Researcher: How does a nanobody grip a surface where oily and aromatic side chains lie among charged ones, which are costly to strip of water? The site belongs to the restriction endonuclease type IV Mrr domain-containing protein of Terribacillus saccharophilus.

The target is: MSGHEFEVYLKALFANKGYLVKATPGSGDFGADLIIEKEEKRIAIQAKRYSQPVGVKAVQEVIAVAAMNYYNCTDAWVVSNNTYTKSAVQMAIRTNVQLMDREDLINMILENKSKVSVTL

The starting nanobody is: QVQLQESGGGLVQAGGSLRLSCAASERLSKTSVMGWFRQGPGKEREFAAAIGYFGINTYYADSVKGRFTISRDNDKNTVYLQMNSLKPDDTAVYYCAALENTYRVRYFGAEDADYWGQGTQVTVSS

Folding the sequences together gives this model.
């Protein structure tokens, strides 16, 4: 699965969770791959399809995008099919960036399949 | 100092449902995790469920998956635990817990929590 295919998959996944998914401009320099909205939250997301743990650079990129007036984001997330380095985790905590790793995605996928029972 | 207050415990028949609530006295950070632990008679306190600030990251102990649902309302500083298909083995004191400054909901040990509630008793009869 390519990085683009990963982004397409994430868009569907967040839409199923009730987020409005917005396209970002096609520039790779700004760090956000998706913008999602729910209620009063507007979230910049950096999606990383890596074969290695995601480093601190991904956190730095999403922070920079979330600070741009053009996007008007309230929050910043990094989402990956892999894990994160210790330095990425430490920076994310200090900057209030939400991280989602492989296991978080797996759990979110499994919960979507079981939501039929929650609709009671 | 943040205080956590549980409510919603009680006596219920096996197969029944209960909804627990836990209100925090003030807003927690966007990197906070809230969750539930439980302690059955003669057992150690064990993890049940956790949820991140945005509500999308959740994690459940294997023993409660598919039966319990955790949710969070940040406008009310409250976390909920919807417990369905209750079994006698679910009988326990349920404790609300919160941990600041973490991104992980996957599991946090009792030693990691910054705040604890006083607990609410859930009793499931046969």
């Amino acid at each position: 699965m390519s990085g683009h295919e990963f982004e397409v998959y994430l868009k569907a996944l967040f839409a199923n969770k009730g987020y409005l998914v917005k396209a970002t401009p096609g520039s790779g320099d700004f760090g956000a791959d998706l913008i999602i909205e729910k209620e009063e939250k507007r979230i910049a997301i950096q999606a990383k399809r890596y074969s290695q743990p995601v480093g601190v650079k991904a956190v730095q990129e999403v922070i920079a995008v979330a600070a741009m007036n053009y996007y008007n984001c309230t929050d910043a997330w990094v989402v990956s099919n892999n894990t994160y380095t210790k330095s990425a985790v430490q920076m994310a905590i200090r900057t209030n960036v939400q991280l989602m790793d492989r296991e978080d995605l797996i759990n979110m996928i499994l919960e979507n399949k079981s939501k039929v029972s929650v609709t009671l | 100092q943040v205080q956590l207050q549980e409510s919603g415990g009680g006596l219920v028949q096996a197969g029944g449902s209960l909804r627990l609530s836990c209100a925090a006295s003030e807003r927690l950070s966007k990197t906070s995790v809230m969750g539930w632990f439980r302690q059955g008679p003669g057992k150690e306190r064990e993890f049940a469920a956790a949820i991140g600030y945005f509500g999308i990251n959740t994690y459940y102990a294997d023993s409660v998956k598919g039966r319990f649902t955790i949710s969070r309302d940040n406008d009310k500083n409250t976390v909920y635990l919807q417990m369905n298909s209750l079994k006698p083995d679910d009988t326990a004191v349920y404790y609300c817990a919160a941990l600041e400054n973490t991104y992980r909901v996957r599991y946090f040990g009792a030693e990691d929590a910054d705040y604890w509630g006083q607990g609410t008793q859930v009793t499931v009869s046969s």

Modeller: Every structure and binding effect here is computed, and none is measured. Numbering runs sequentially along each chain, not by an antibody scheme. Each mutant is made from, and compared with, the working design, meaning the best so far.

Researcher: Does the mutant with p.Tyr103Asn, in CDR3, retain less affinity than the starting nanobody?

Modeller: Yes, it is predicted to retain less. Neither molecule can be placed reliably on the target, so contacts cannot explain the loss. The starting sequence stays.

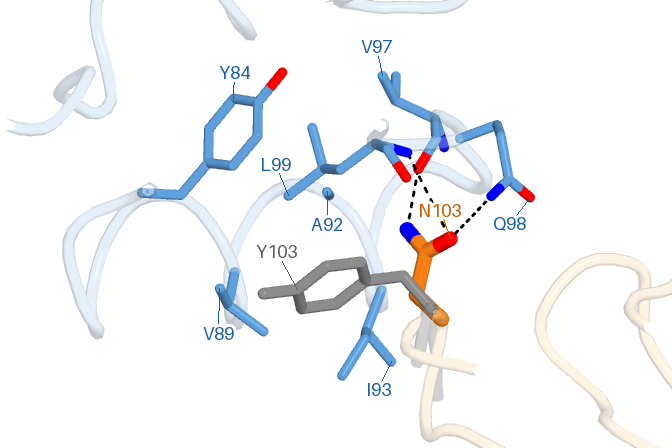
The p.Tyr103Asn edit, old side chain gray and new orange, with target residues including Val89, Ile93 and Leu99 in blue. These views use one predicted model apiece and draw its polar contacts as dashes; the text goes by what most predictions agree on, which may be fewer bonds.

Researcher: Which binds more tightly, the working design or its CDR3 mutant p.Leu99Gln?

Modeller: The mutant, by prediction, so it becomes the working design. Its Gln99 has no stable contact with the target, suggesting an indirect effect, perhaps on loop shape.

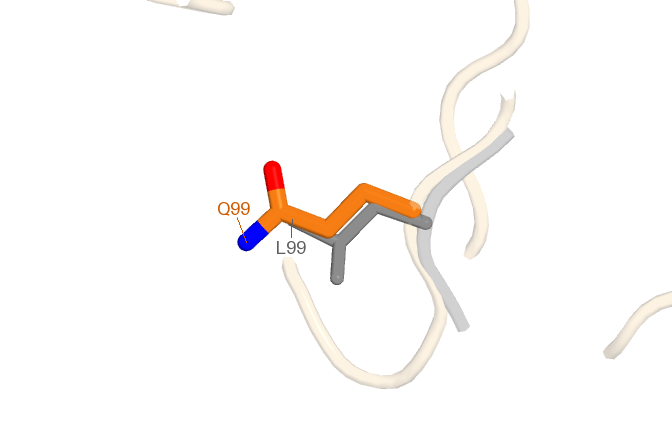
The p.Leu99Gln edit, with no target residue near enough to draw.

Researcher: What happens to binding when CDR2 carries p.Ile56Val and p.Tyr59Trp?

Modeller: Predicted binding deteriorates sharply. Ile56 rests against the target's Phe14, Lys17, Trp77 and Met108, while Tyr59 hydrogen-bonds to target Asp104 and the Glu103 backbone. The mutant has no dependable placement. Valine may underfill the patch, or tryptophan may disrupt those bonds.

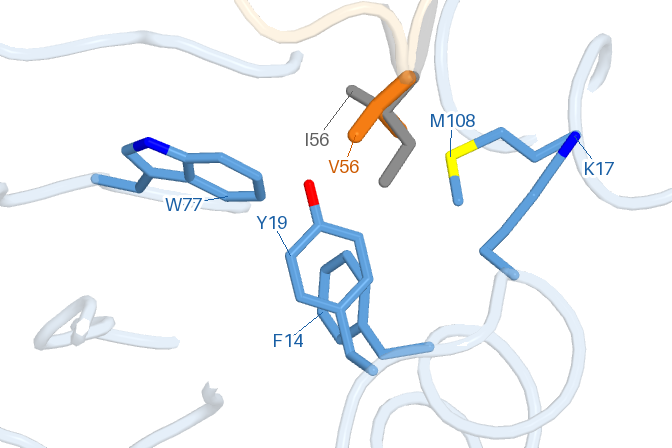
The p.Ile56Val edit overlaid on the earlier pose, beside target Phe14, Trp77 and Met108.

Researcher: Is binding worse or better with p.Tyr103Ser?

Modeller: Far worse, the predictions say. Tyr103 lies against target Val89 and Leu99, and with serine no convincing complex emerges. Serine may be too short to replace that contact.

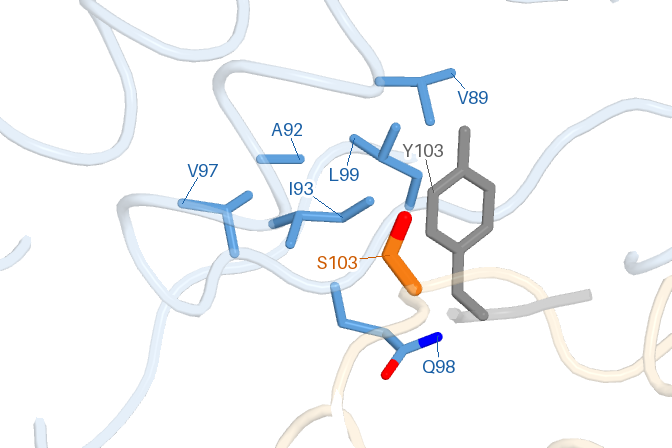
The p.Tyr103Ser edit near target Val89 and Leu99.

Researcher: What happens to affinity when p.Thr58Arg in CDR2 accompanies p.Tyr103Asn?

Modeller: Predicted affinity rises, and both edits carry forward. Arg58 keeps threonine's backbone hydrogen bond to target Asn107 and adds a salt bridge to Glu111, despite the target's positive Lys17 and Lys115 nearby. Asn103 gives up tyrosine's contact with target Val89 but hydrogen-bonds to the backbone of Val97 and Leu99. Binder Asn57 also gains a bond to target Asp104. Neither edit is isolated here, and the earlier setback with asparagine alone belongs to a different background.

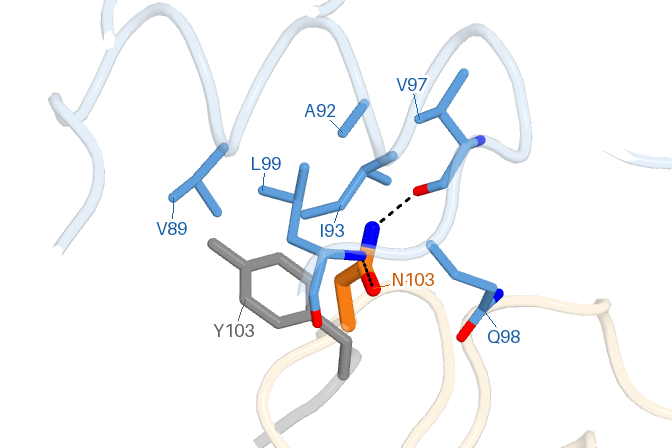
The p.Tyr103Asn edit near target Val97, Gln98 and Leu99.

Researcher: Is p.Phe54Val in CDR2 with p.Arg104Pro in CDR3 deleterious?

Modeller: Yes, severely so in the predictions, leaving no reliable placement. Phe54 nestles among target Lys41, Asp75, Trp77 and Gln98, and binder Arg104 forms a salt bridge with target Asp101. Valine removes the ring, while proline removes the charge and constrains the backbone. Either could be responsible.

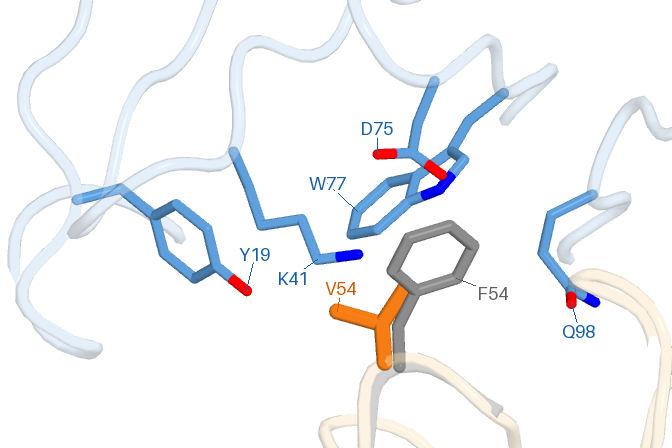
The p.Phe54Val edit near target Lys41, Asp75 and Trp77.

Researcher: Does the mutant with p.Lys30Tyr in CDR1 and p.Thr102Val in CDR3 retain less affinity?

Modeller: Yes, much less is expected, and its position becomes uncertain. Lys30 pairs with target Asp75, a salt bridge tyrosine cannot make, whereas Thr102 only grazes target Val89 and Ile93. The lost charge is a plausible cause, but the edits are not separated.

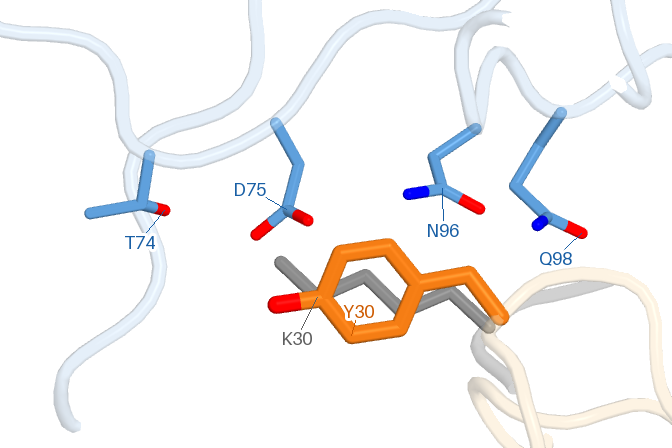
The p.Lys30Tyr edit overlaid on the earlier pose, beside target Asp75 and Asn96.

Researcher: Compare the CDR2 mutant p.Asn57Leu with the working design: which binds more tightly?

Modeller: The mutant is predicted to, and leucine carries forward. It gives up asparagine's hydrogen bond to target Asp104 but still touches that residue and reaches Met100 and Met108. Covering these nonpolar methionines probably repays the lost bond.

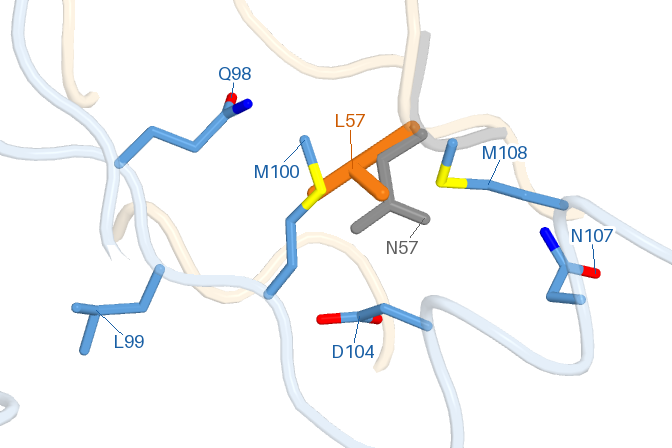
The p.Asn57Leu edit near target Met100, Asp104 and Met108.

Researcher: What happens to binding with p.Leu57Ile?

Modeller: Modelled binding stays about level, so leucine remains. Isoleucine keeps target Met100 and Asp104 and exchanges Met108 for Gln98, while binder Ile56 loses touch with Met100. The patch seems to accept either hydrophobic shape.

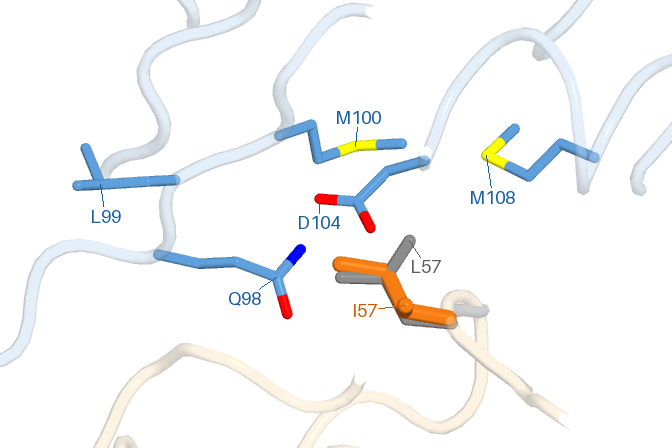
The p.Leu57Ile edit near target Gln98, Met100 and Met108.

Researcher: Is binding worse or better with p.Asn103Gln?

Modeller: Neither; it is predicted to be about unchanged, and asparagine stays. Asn103 now touches target Ile93 and bonds to the Val97 backbone. The longer glutamine keeps both, reaches target Val89 and bonds to the Leu99 backbone. Its extra flexibility, or binder Lys30 now approaching target Lys41, may offset those gains.

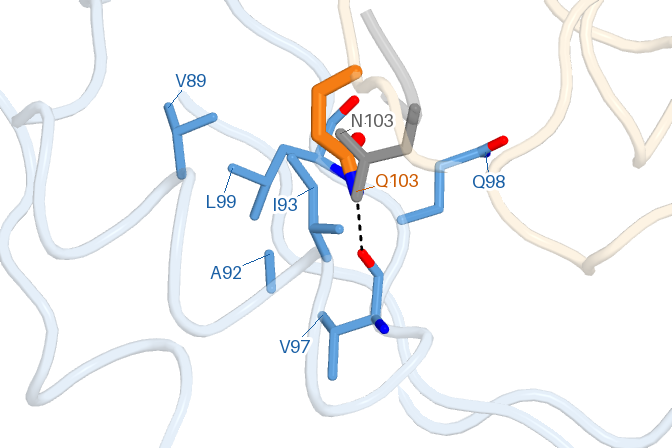
The p.Asn103Gln edit near target Ile93, Val97 and Leu99.

Researcher: What happens to affinity when p.Phe54Thr and p.Tyr59Asn are introduced?

Modeller: Computed affinity falls steeply. Of phenylalanine's target partners, Thr54 keeps only Trp77. Asn59 loses tyrosine's bond to target Asp104 and its contact with Asn107. Binder Ile56 and Arg58 lose contacts too, so shrinking both aromatics may loosen the whole loop.

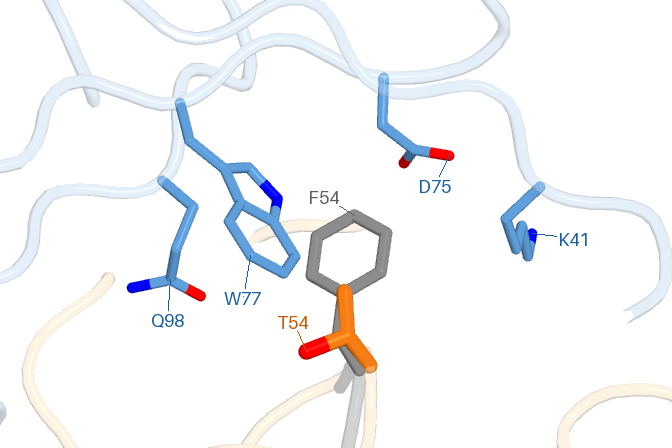
The p.Phe54Thr edit near target Lys41, Asp75, Trp77 and Gln98.

Researcher: Is p.Arg58Ala with p.Asn103Phe deleterious?

Modeller: Yes, the predicted loss is large. Ala58 only brushes target Asn107 and Glu111, without arginine's backbone bond or salt bridge. Phe103 lies against target Val89, Ile93 and Leu99 but forfeits the bond to Val97. Added nonpolar contact apparently cannot make up for these combined losses.

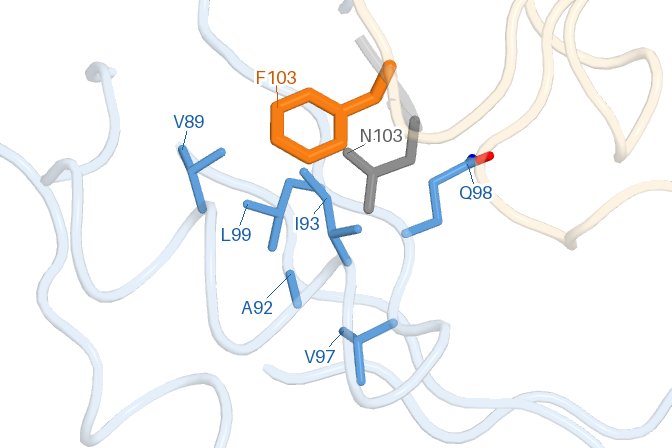
The p.Asn103Phe edit near target Val89, Ile93 and Leu99.

Researcher: Does p.Leu57Asp leave the binder with less affinity?

Modeller: Yes, far less by prediction, with no trustworthy complex. Leucine sits against target Met100, Met108 and Asp104. Aspartate would put a charge against the methionines and beside another carboxylate, probably paying for both lost water and repulsion.

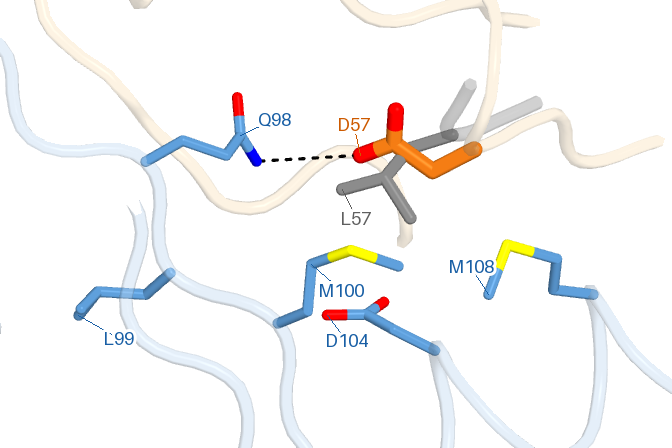
The p.Leu57Asp edit near target Met100, Asp104 and Met108.

Researcher: Which binds more tightly, the CDR2 mutant p.Tyr53Thr or the working design?

Modeller: The working design, as modelled. Tyr53 just grazes target Lys41, and threonine makes no lasting contact. Binder Asn103 gains a backbone bond to target Gln98, but binder Ile56 loses target Tyr19 and Met100. The tyrosine may help position its loop.

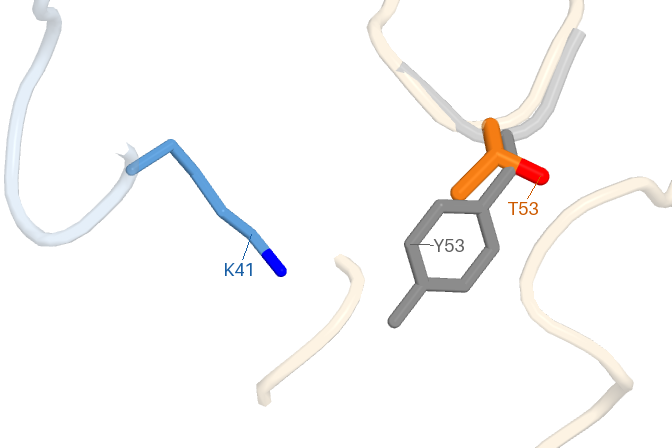
The p.Tyr53Thr edit near target Lys41.

Researcher: What happens to binding with p.Tyr53Lys and p.Arg58Tyr?

Modeller: It is expected to deteriorate greatly. Lys53 finds no steady partner. Tyr58 keeps the backbone bond to target Asn107 and touches Glu111, but the salt bridge goes. Binder Phe54 and Ile56 also lose target Lys41 and Lys17, respectively. Both edits may contribute.

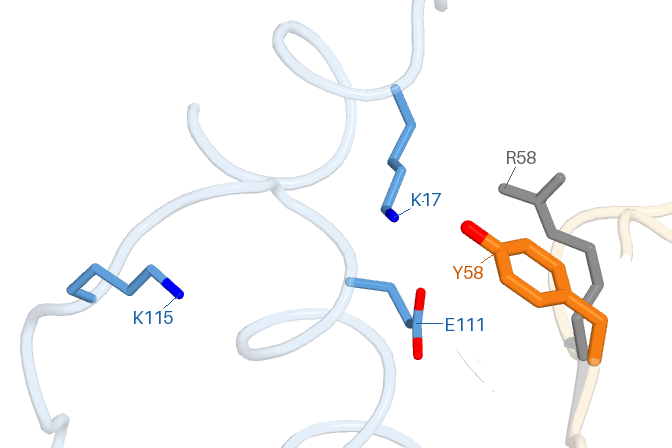
The p.Arg58Tyr edit near target Lys17, Glu111 and Lys115.

Researcher: Is binding worse or better with p.Thr31Glu in CDR1 plus p.Ile56Val?

Modeller: Much worse in the predictions, with no reliable placement. Thr31 touches target Ile93, an unpromising neighbour for a charge. Ile56 now contacts target Phe14, Lys17, Tyr19, Trp77, Met100 and Met108, a patch valine may underfill. Both Val56 mutants fare badly, though each carries another edit.

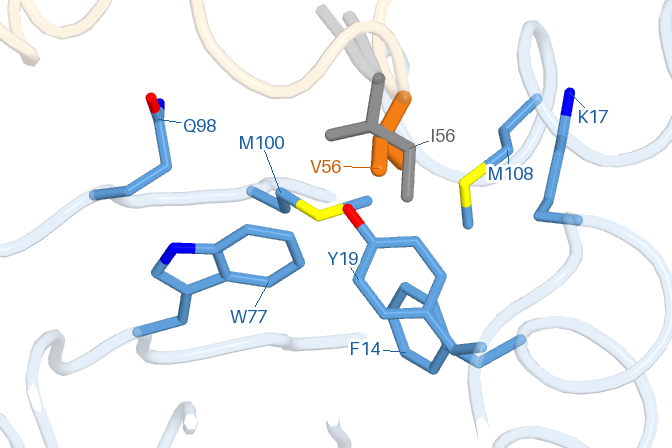
The p.Ile56Val edit near target Phe14, Tyr19, Trp77 and Met108.

Researcher: Which design is best overall?

Modeller: The one carrying p.Asn57Leu, p.Thr58Arg, p.Leu99Gln and p.Tyr103Asn. It is predicted to bind far better than the start, with a confidently modelled interface.

Its sequence is: QVQLQESGGGLVQAGGSLRLSCAASERLSKTSVMGWFRQGPGKEREFAAAIGYFGILRYYADSVKGRFTISRDNDKNTVYLQMNSLKPDDTAVYYCAAQENTNRVRYFGAEDADYWGQGTQVTVSS

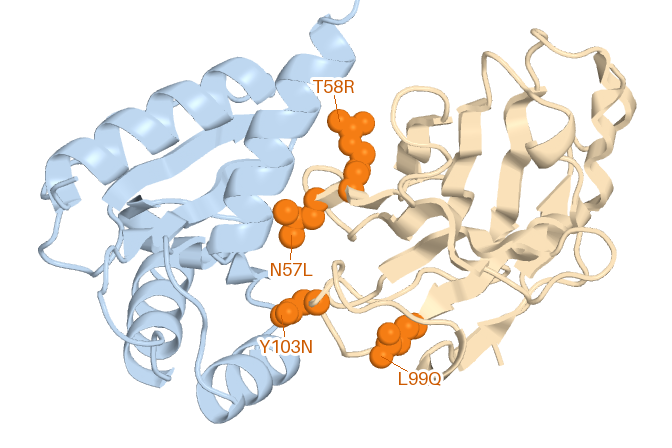
The final complex, target pale blue and binder pale orange, with side chains that differ from the start as orange spheres.

Researcher: What does this target want from a binder?

Modeller: The predictions favor a hydrophobic CDR2 centre: Phe54 against target Trp77, Ile56 in the aromatic and methionine patch, and leucine or isoleucine at 57 over target Met100. Around it, they favor binder Lys30, Arg58, Arg104 and Arg106 facing the target's Asp75, Glu111, Asp101 and Asp104, with binder Tyr59 also bonding to Asp104. An amide at binder position 103 suits the target's backbone at Val97 in the later designs, while binder Gln99 and Tyr53 seem to help indirectly.

They disfavor aspartate at 57, serine at 103 and threonine at 53. On the less certain evidence of paired edits, they also argue against shrinking the binder's residues at 54, 56 and 59 or removing its salt bridges.